# Editing an antibody Fv against a Chryseolinea helix-turn-helix protein

The target is a helix-turn-helix protein from Chryseolinea.

Target sequence: MTQNTKQRNLKKLAAFGNNLQRIRIEKGISQEDLADRANVAFSTINKVENGHLNTGVCTVFDLARALKVSPKDLFDF

Starting Fv, numbered sequentially along each chain: VH: EVKLVESGGGLVKPGGSLKLSCTASGITIDEYQTSWVRQIPEKRLEWVASISSEGSTYYPDSVKGRFTISRDNVRNILYLQMSSLRSEDTALYYCARLIAADYWGQGTLVTVSS VL: DIVMTQAAFSNPVTLGTSASISCRSTKSLRQNNGNDQLYWYLQKPGQSPQLLIYQAFNRASGVPDRFSSSGSGTDFTLRISRVEAEDVGVYYCAQNTDQYFTFGGGTKLEIK

All structures and binding outcomes here are predicted, not measured.

## The heavy loops around target E26 to G28

Round 1, heavy Y32G/S52M/Y58K, makes predicted binding far weaker. In the starting parent, heavy Y32 rests against target E26 and K27, while heavy S52 meets target G28 and heavy Y58 grazes it. The variant cannot be placed reliably. Losing the ring at heavy 32 or crowding the target loop could be responsible, but the edits cannot be separated.

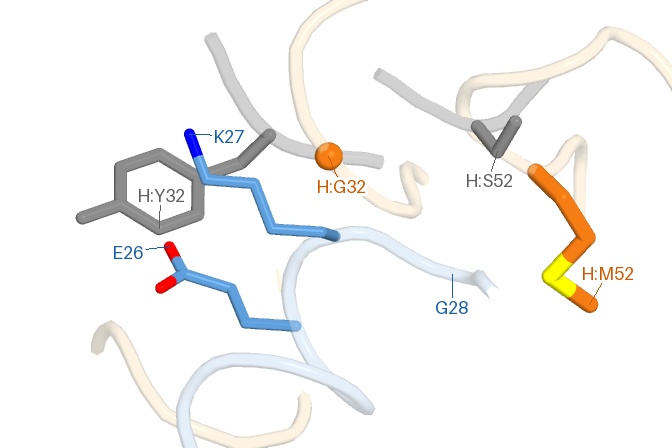
Heavy Y32G/S52M beside target E26, K27 and G28, with old side chains gray, new ones orange and target residues blue. The close-ups each come from a single predicted structure, whose polar contacts are dashed; some don't hold up in repeat predictions, and the text doesn't count them.

Round 2, heavy Q33M/S52N/A101V, likely beats the parent on binding and is carried forward. Heavy M33 keeps the backbone hydrogen bond to target E26. Heavy N52 adds one to the target G28 backbone, plausibly because asparagine reaches farther than serine. Heavy V101 now brushes target E26, and the unedited heavy R97 gains a salt bridge to that glutamate. The credit belongs to the set.

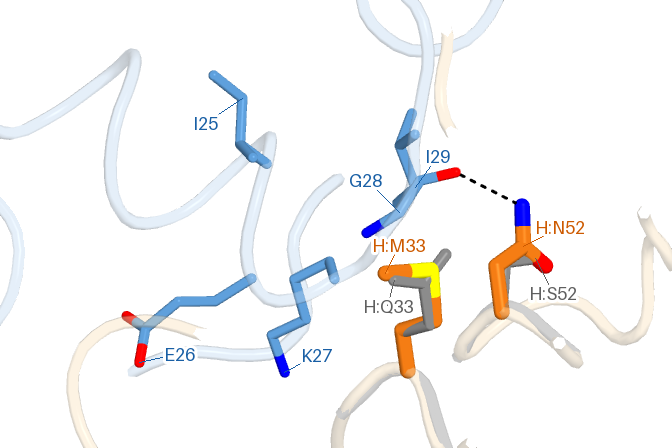
Heavy Q33M/S52N along target I25 to I29.

## Heavy CDR3 and the light chain along the target helix

In round 3, the heavy A100S plus light N58F/Y100L variant gains predicted affinity and becomes the parent. Heavy A100 only leaned on target R22 and E26; serine, whose hydroxyl can both donate and accept, hydrogen-bonds to both. Light F58 finds a new contact with target N18, while light 100 stays off the interface. Heavy V101 and light Q55 gain hydrogen bonds as light N32 and N33 lose some. Both the hydroxyl and the ring may help.

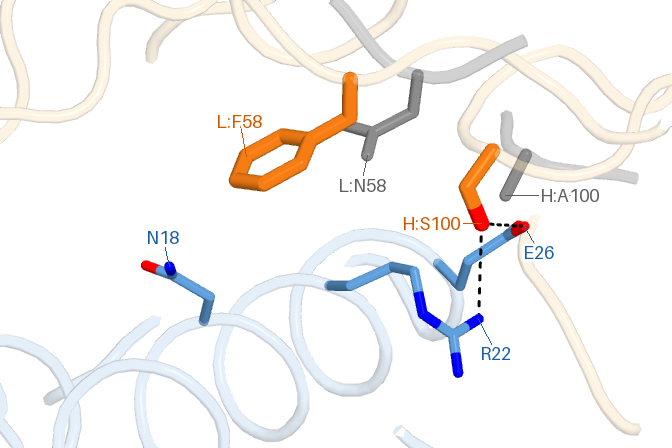
Heavy A100S and light N58F with target N18, R22 and E26.

In round 4, the light N96P variant's modelled interaction loses strength against the parent. Light N96 only grazed target I25, and proline makes no lasting contact. Despite new light-chain hydrogen bonds elsewhere, the backbones of heavy S100 and V101 let go of target E26. Proline may reshape its own loop and disturb the neighbouring heavy one.

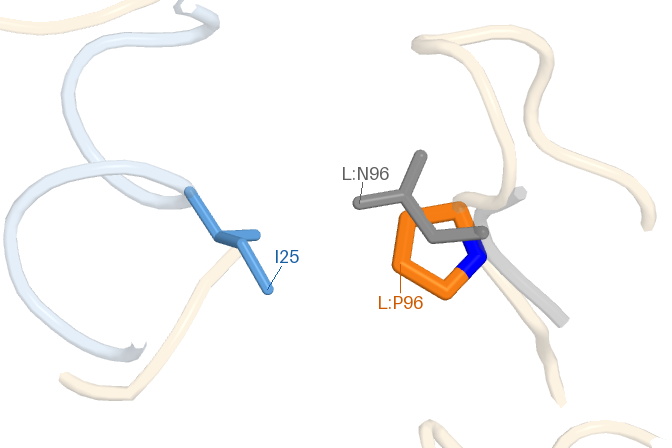
Light N96P near target I25.

## Heavy CDR1 and light CDR3

Following heavy M33L in round 5, predicted affinity is roughly maintained, and the parent stays. Leucine keeps the backbone bond to target E26 and the contact with target G28, though heavy Y32 and light N33 shed some contacts. A bond made through the backbone may explain this tolerance.

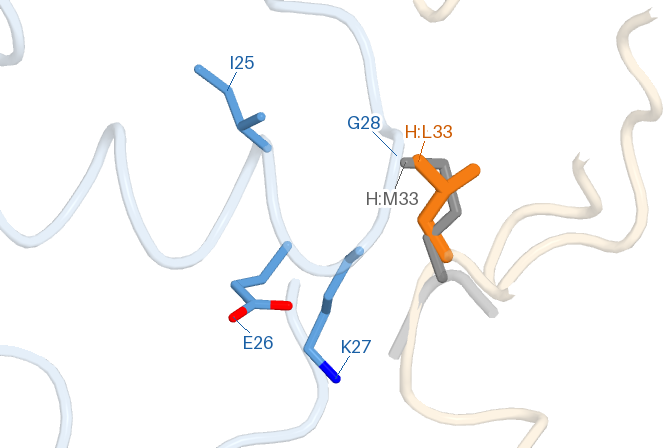
Heavy M33L beside target I25 to G28.

With light N96D in place for round 6, the Fv is expected to bind much worse. Aspartate skims target I25 just as asparagine did, so the contacts do not explain the drop. Taken with the proline result, it suggests that this asparagine supports the local structure.

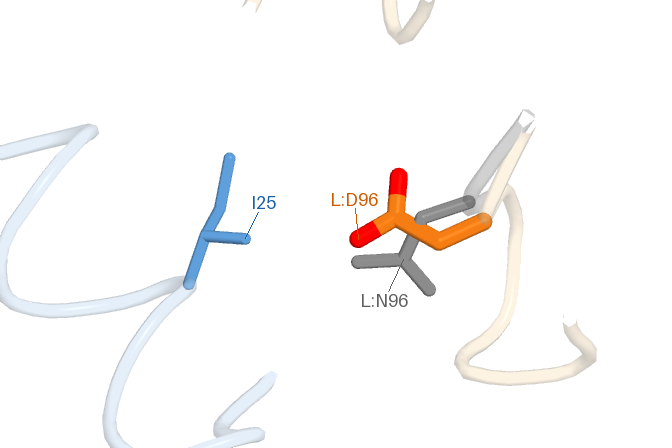
Light N96D near target I25.

## Around target N18, Q21 and R22

Round 7, light N35W, makes computed binding far weaker. Light N35 hydrogen-bonds to both target N18 and Q21. Tryptophan bonds to and lies against the former but loses the latter, suggesting that a compact amide bridges this polar pair better than a bulky ring.

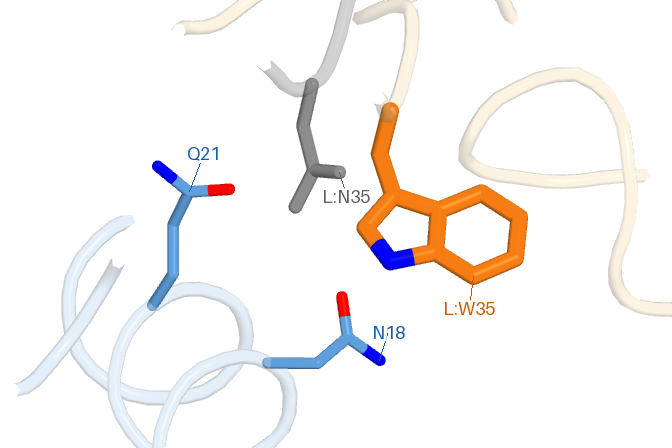
Light N35W with target N18 and Q21.

Round 8, heavy S100E with light N35H/Q37H, likely loses heavily to the parent on binding. It replaces the serine bonded to target R22 and E26, the asparagine bridging target N18 and Q21, and a glutamine in marginal contact. No trustworthy complex emerges, so repulsion between heavy E100 and target E26 is only one possibility.

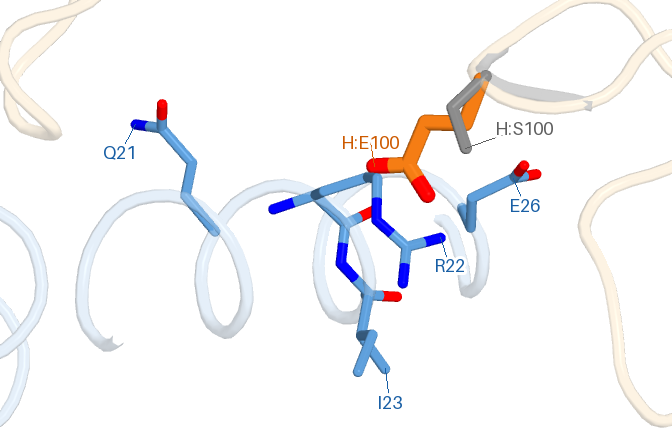
Heavy S100E overlaid on the parent's pose, near target Q21, R22 and E26.

In round 9, the light Q55H variant loses predicted affinity. Glutamine's hydrogen bond to target Q21 gives way to histidine packing against target I25, and light N33 and Q99 also lose contacts. As in round 7, packing seems a poor substitute for a bond to target Q21.

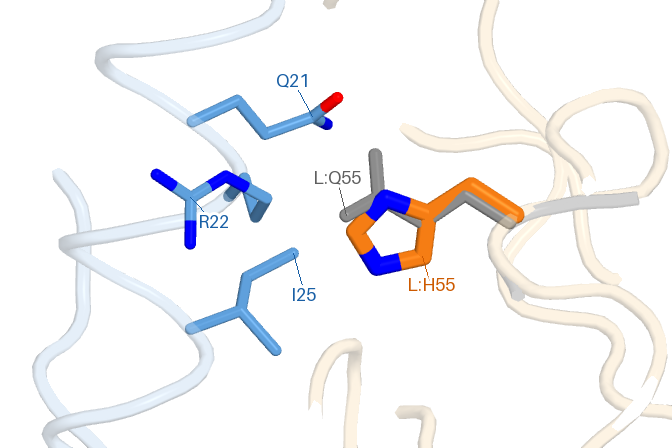
Light Q55H with target Q21, R22 and I25.

## Heavy CDR2, heavy CDR3 and the interface edges

Round 10 tries heavy E31M/Y58N/R97K, and the modelled interaction weakens relative to the parent. Heavy M31 keeps the backbone bond to target K27 and adds contact with target K68. Heavy N58 loses tyrosine's faint touch on target G28. Heavy K97 preserves the salt bridge to target E26, yet heavy Y32 and S100 stop packing there. A looser fit around that glutamate may be the cost, whichever edit causes it.

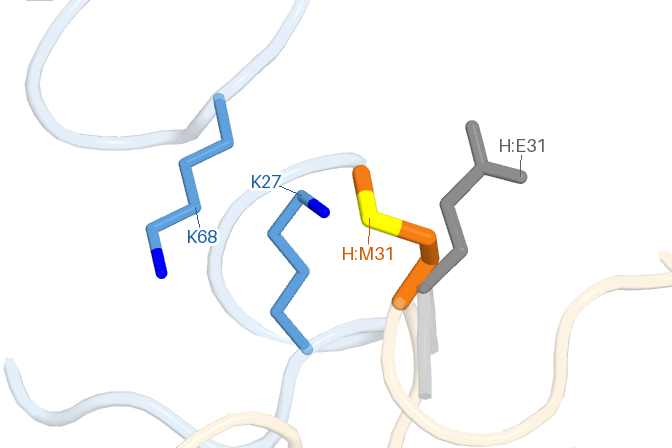
Heavy E31M with target K27 and K68.

After heavy E54D/R97Y and light N33Q in round 11, predicted affinity decreases sharply. In the parent, heavy E54 and R97 form salt bridges with target R37 and E26 respectively, and light N33 bonds to target Q21 and N50. Tyrosine cannot supply arginine's charge, but without a dependable pose the cause stays open.

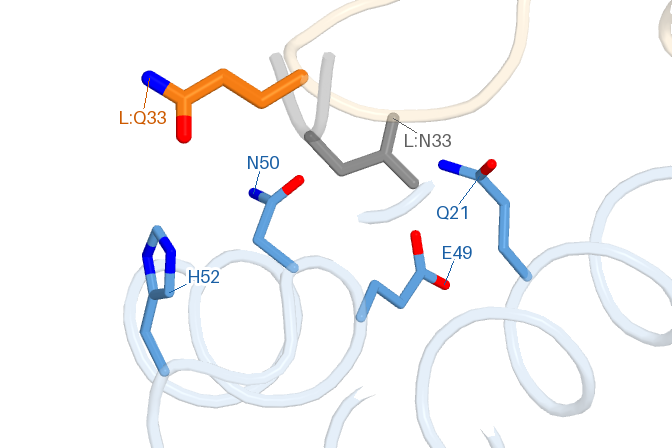
Light N33Q among target Q21, E49, N50 and H52.

With heavy E54Y in round 12, the Fv is predicted to bind about as well as the parent, which stays. Tyrosine gives up the salt bridge to target R37, lies against target I29, D33 and R37, and bonds to the target A66 backbone. Elsewhere the light chain gains hydrogen bonds and the heavy chain loses some. The trades appear to cancel.

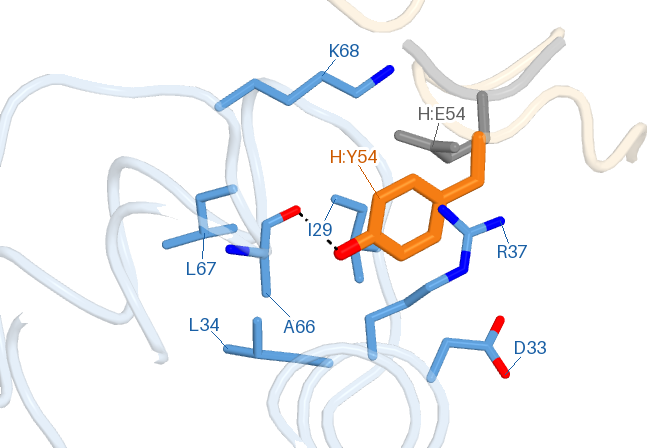
Heavy E54Y with target I29, D33, R37 and A66.

Round 13, heavy I99K with light N32Y/F58N, makes predicted binding far weaker. The parent sets heavy I99 against target I25 and E26 and light F58 against target N18, while light N32 skims the surface around target F42. The variant has no reliable placement. A charge beside the nonpolar target I25 could be costly, as could either light-chain edit.

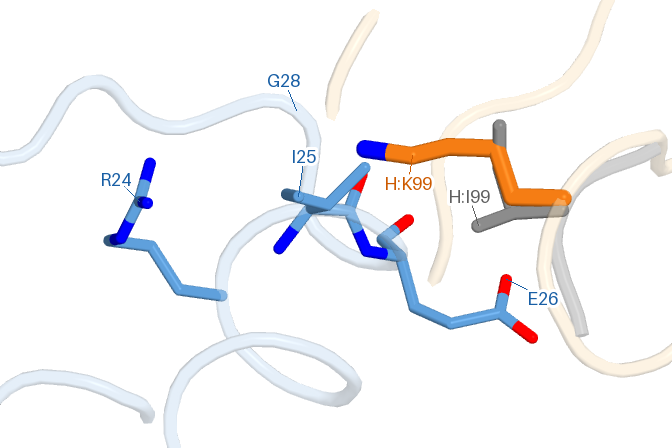
Heavy I99K overlaid on the parent's pose, near target I25 and E26.

Round 14, heavy S53F, likely wins on binding and becomes the parent. Phenylalanine gives up serine's side-chain hydrogen bond to target K27 but keeps the backbone one. Its packing extends beyond target K27 to I29, R37, L67 and K68, while heavy E54 comes off target I29. The ring probably covers a patch of aliphatic side chains and the carbon stems of charged ones that serine was too small to reach.

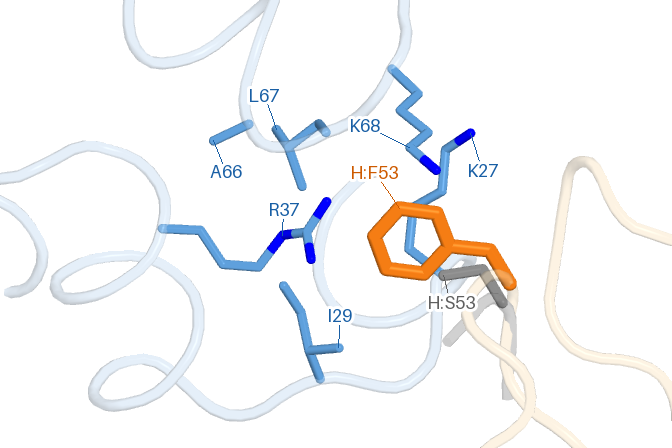
Heavy S53F among target K27, I29, R37, L67 and K68.

In round 15, the heavy F53S/E54D/I99A variant loses much of its predicted affinity. Serine recovers its hydrogen bond but forfeits the ring's packing. Heavy D54 still pairs with target R37, and heavy A99 no longer reaches target I25. Light N32 also releases target Q31. Reduced nonpolar contact is a reasonable explanation, though no edit is isolated.

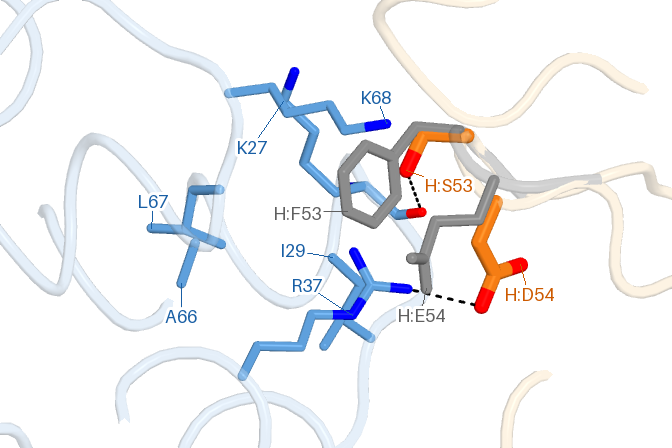
Heavy F53S/E54D with target K27, I29, R37, L67 and K68.

Round 16 combines heavy E54D/I99V with light Y54F, and the modelled interaction is far weaker than the parent's. Each edited position keeps its target partners: R37 for heavy D54, I25 and E26 for heavy V99, and R22 for the framework residue light F54. However, heavy S100 loses its bond to target R22 and its backbone bond to target E26, and light N32 loses its bond to target Q31. Small trims may together shift how the Fv sits.

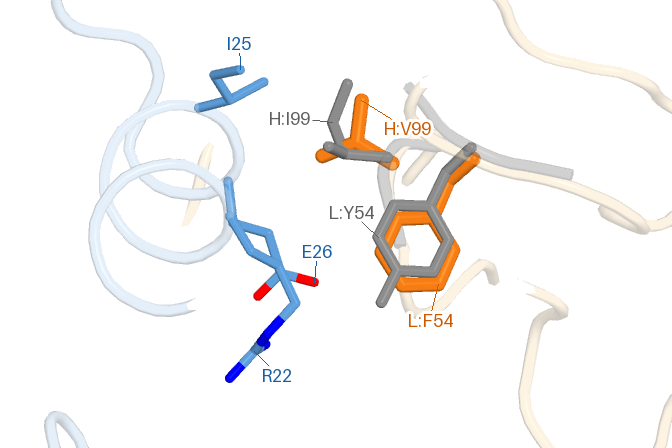
Heavy I99V and light Y54F with target R22, I25 and E26.

## The whole interface

The best design comes from round 14 and is predicted to bind far better than the start. It carries heavy Q33M/S52N/S53F/A100S/A101V and light N58F/Y100L.

Final sequence: VH: EVKLVESGGGLVKPGGSLKLSCTASGITIDEYMTSWVRQIPEKRLEWVASINFEGSTYYPDSVKGRFTISRDNVRNILYLQMSSLRSEDTALYYCARLISVDYWGQGTLVTVSS VL: DIVMTQAAFSNPVTLGTSASISCRSTKSLRQNNGNDQLYWYLQKPGQSPQLLIYQAFFRASGVPDRFSSSGSGTDFTLRISRVEAEDVGVYYCAQNTDQLFTFGGGTKLEIK

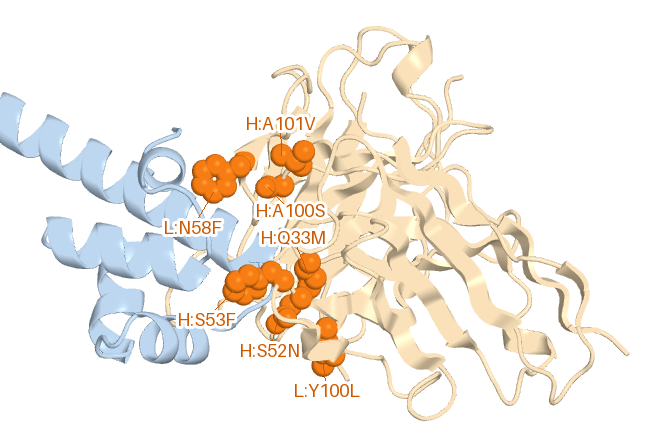
The final complex, with the target pale blue, the binder pale orange and side chains that differ from the start as orange spheres.

The predictions favor a polar network around target E26: a positive charge at heavy 97, a small hydroxyl at heavy 100 that also reaches target R22, and backbone bonds from heavy 33, 100 and 101. They also favor amides at heavy 52 for the target G28 backbone, at light 35 for target N18 and Q21, and at light 55 for target Q21.

For packing, the clearest preference is phenylalanine at heavy 53, over target I29 and L67. Heavy I99 against target I25, and the rings of heavy Y32 and light F58, look worth keeping, though that evidence comes from combined edits. Heavy 33 accepts methionine or leucine, and heavy 54 glutamate or tyrosine.

The predictions argue against tryptophan at light 35, histidine at light 55, and proline or aspartate at light 96, despite that position's minimal contact. Every combination that changes heavy R97 or I99, or shortens heavy E54 to aspartate, also fares worse, so even conservative edits there deserve caution.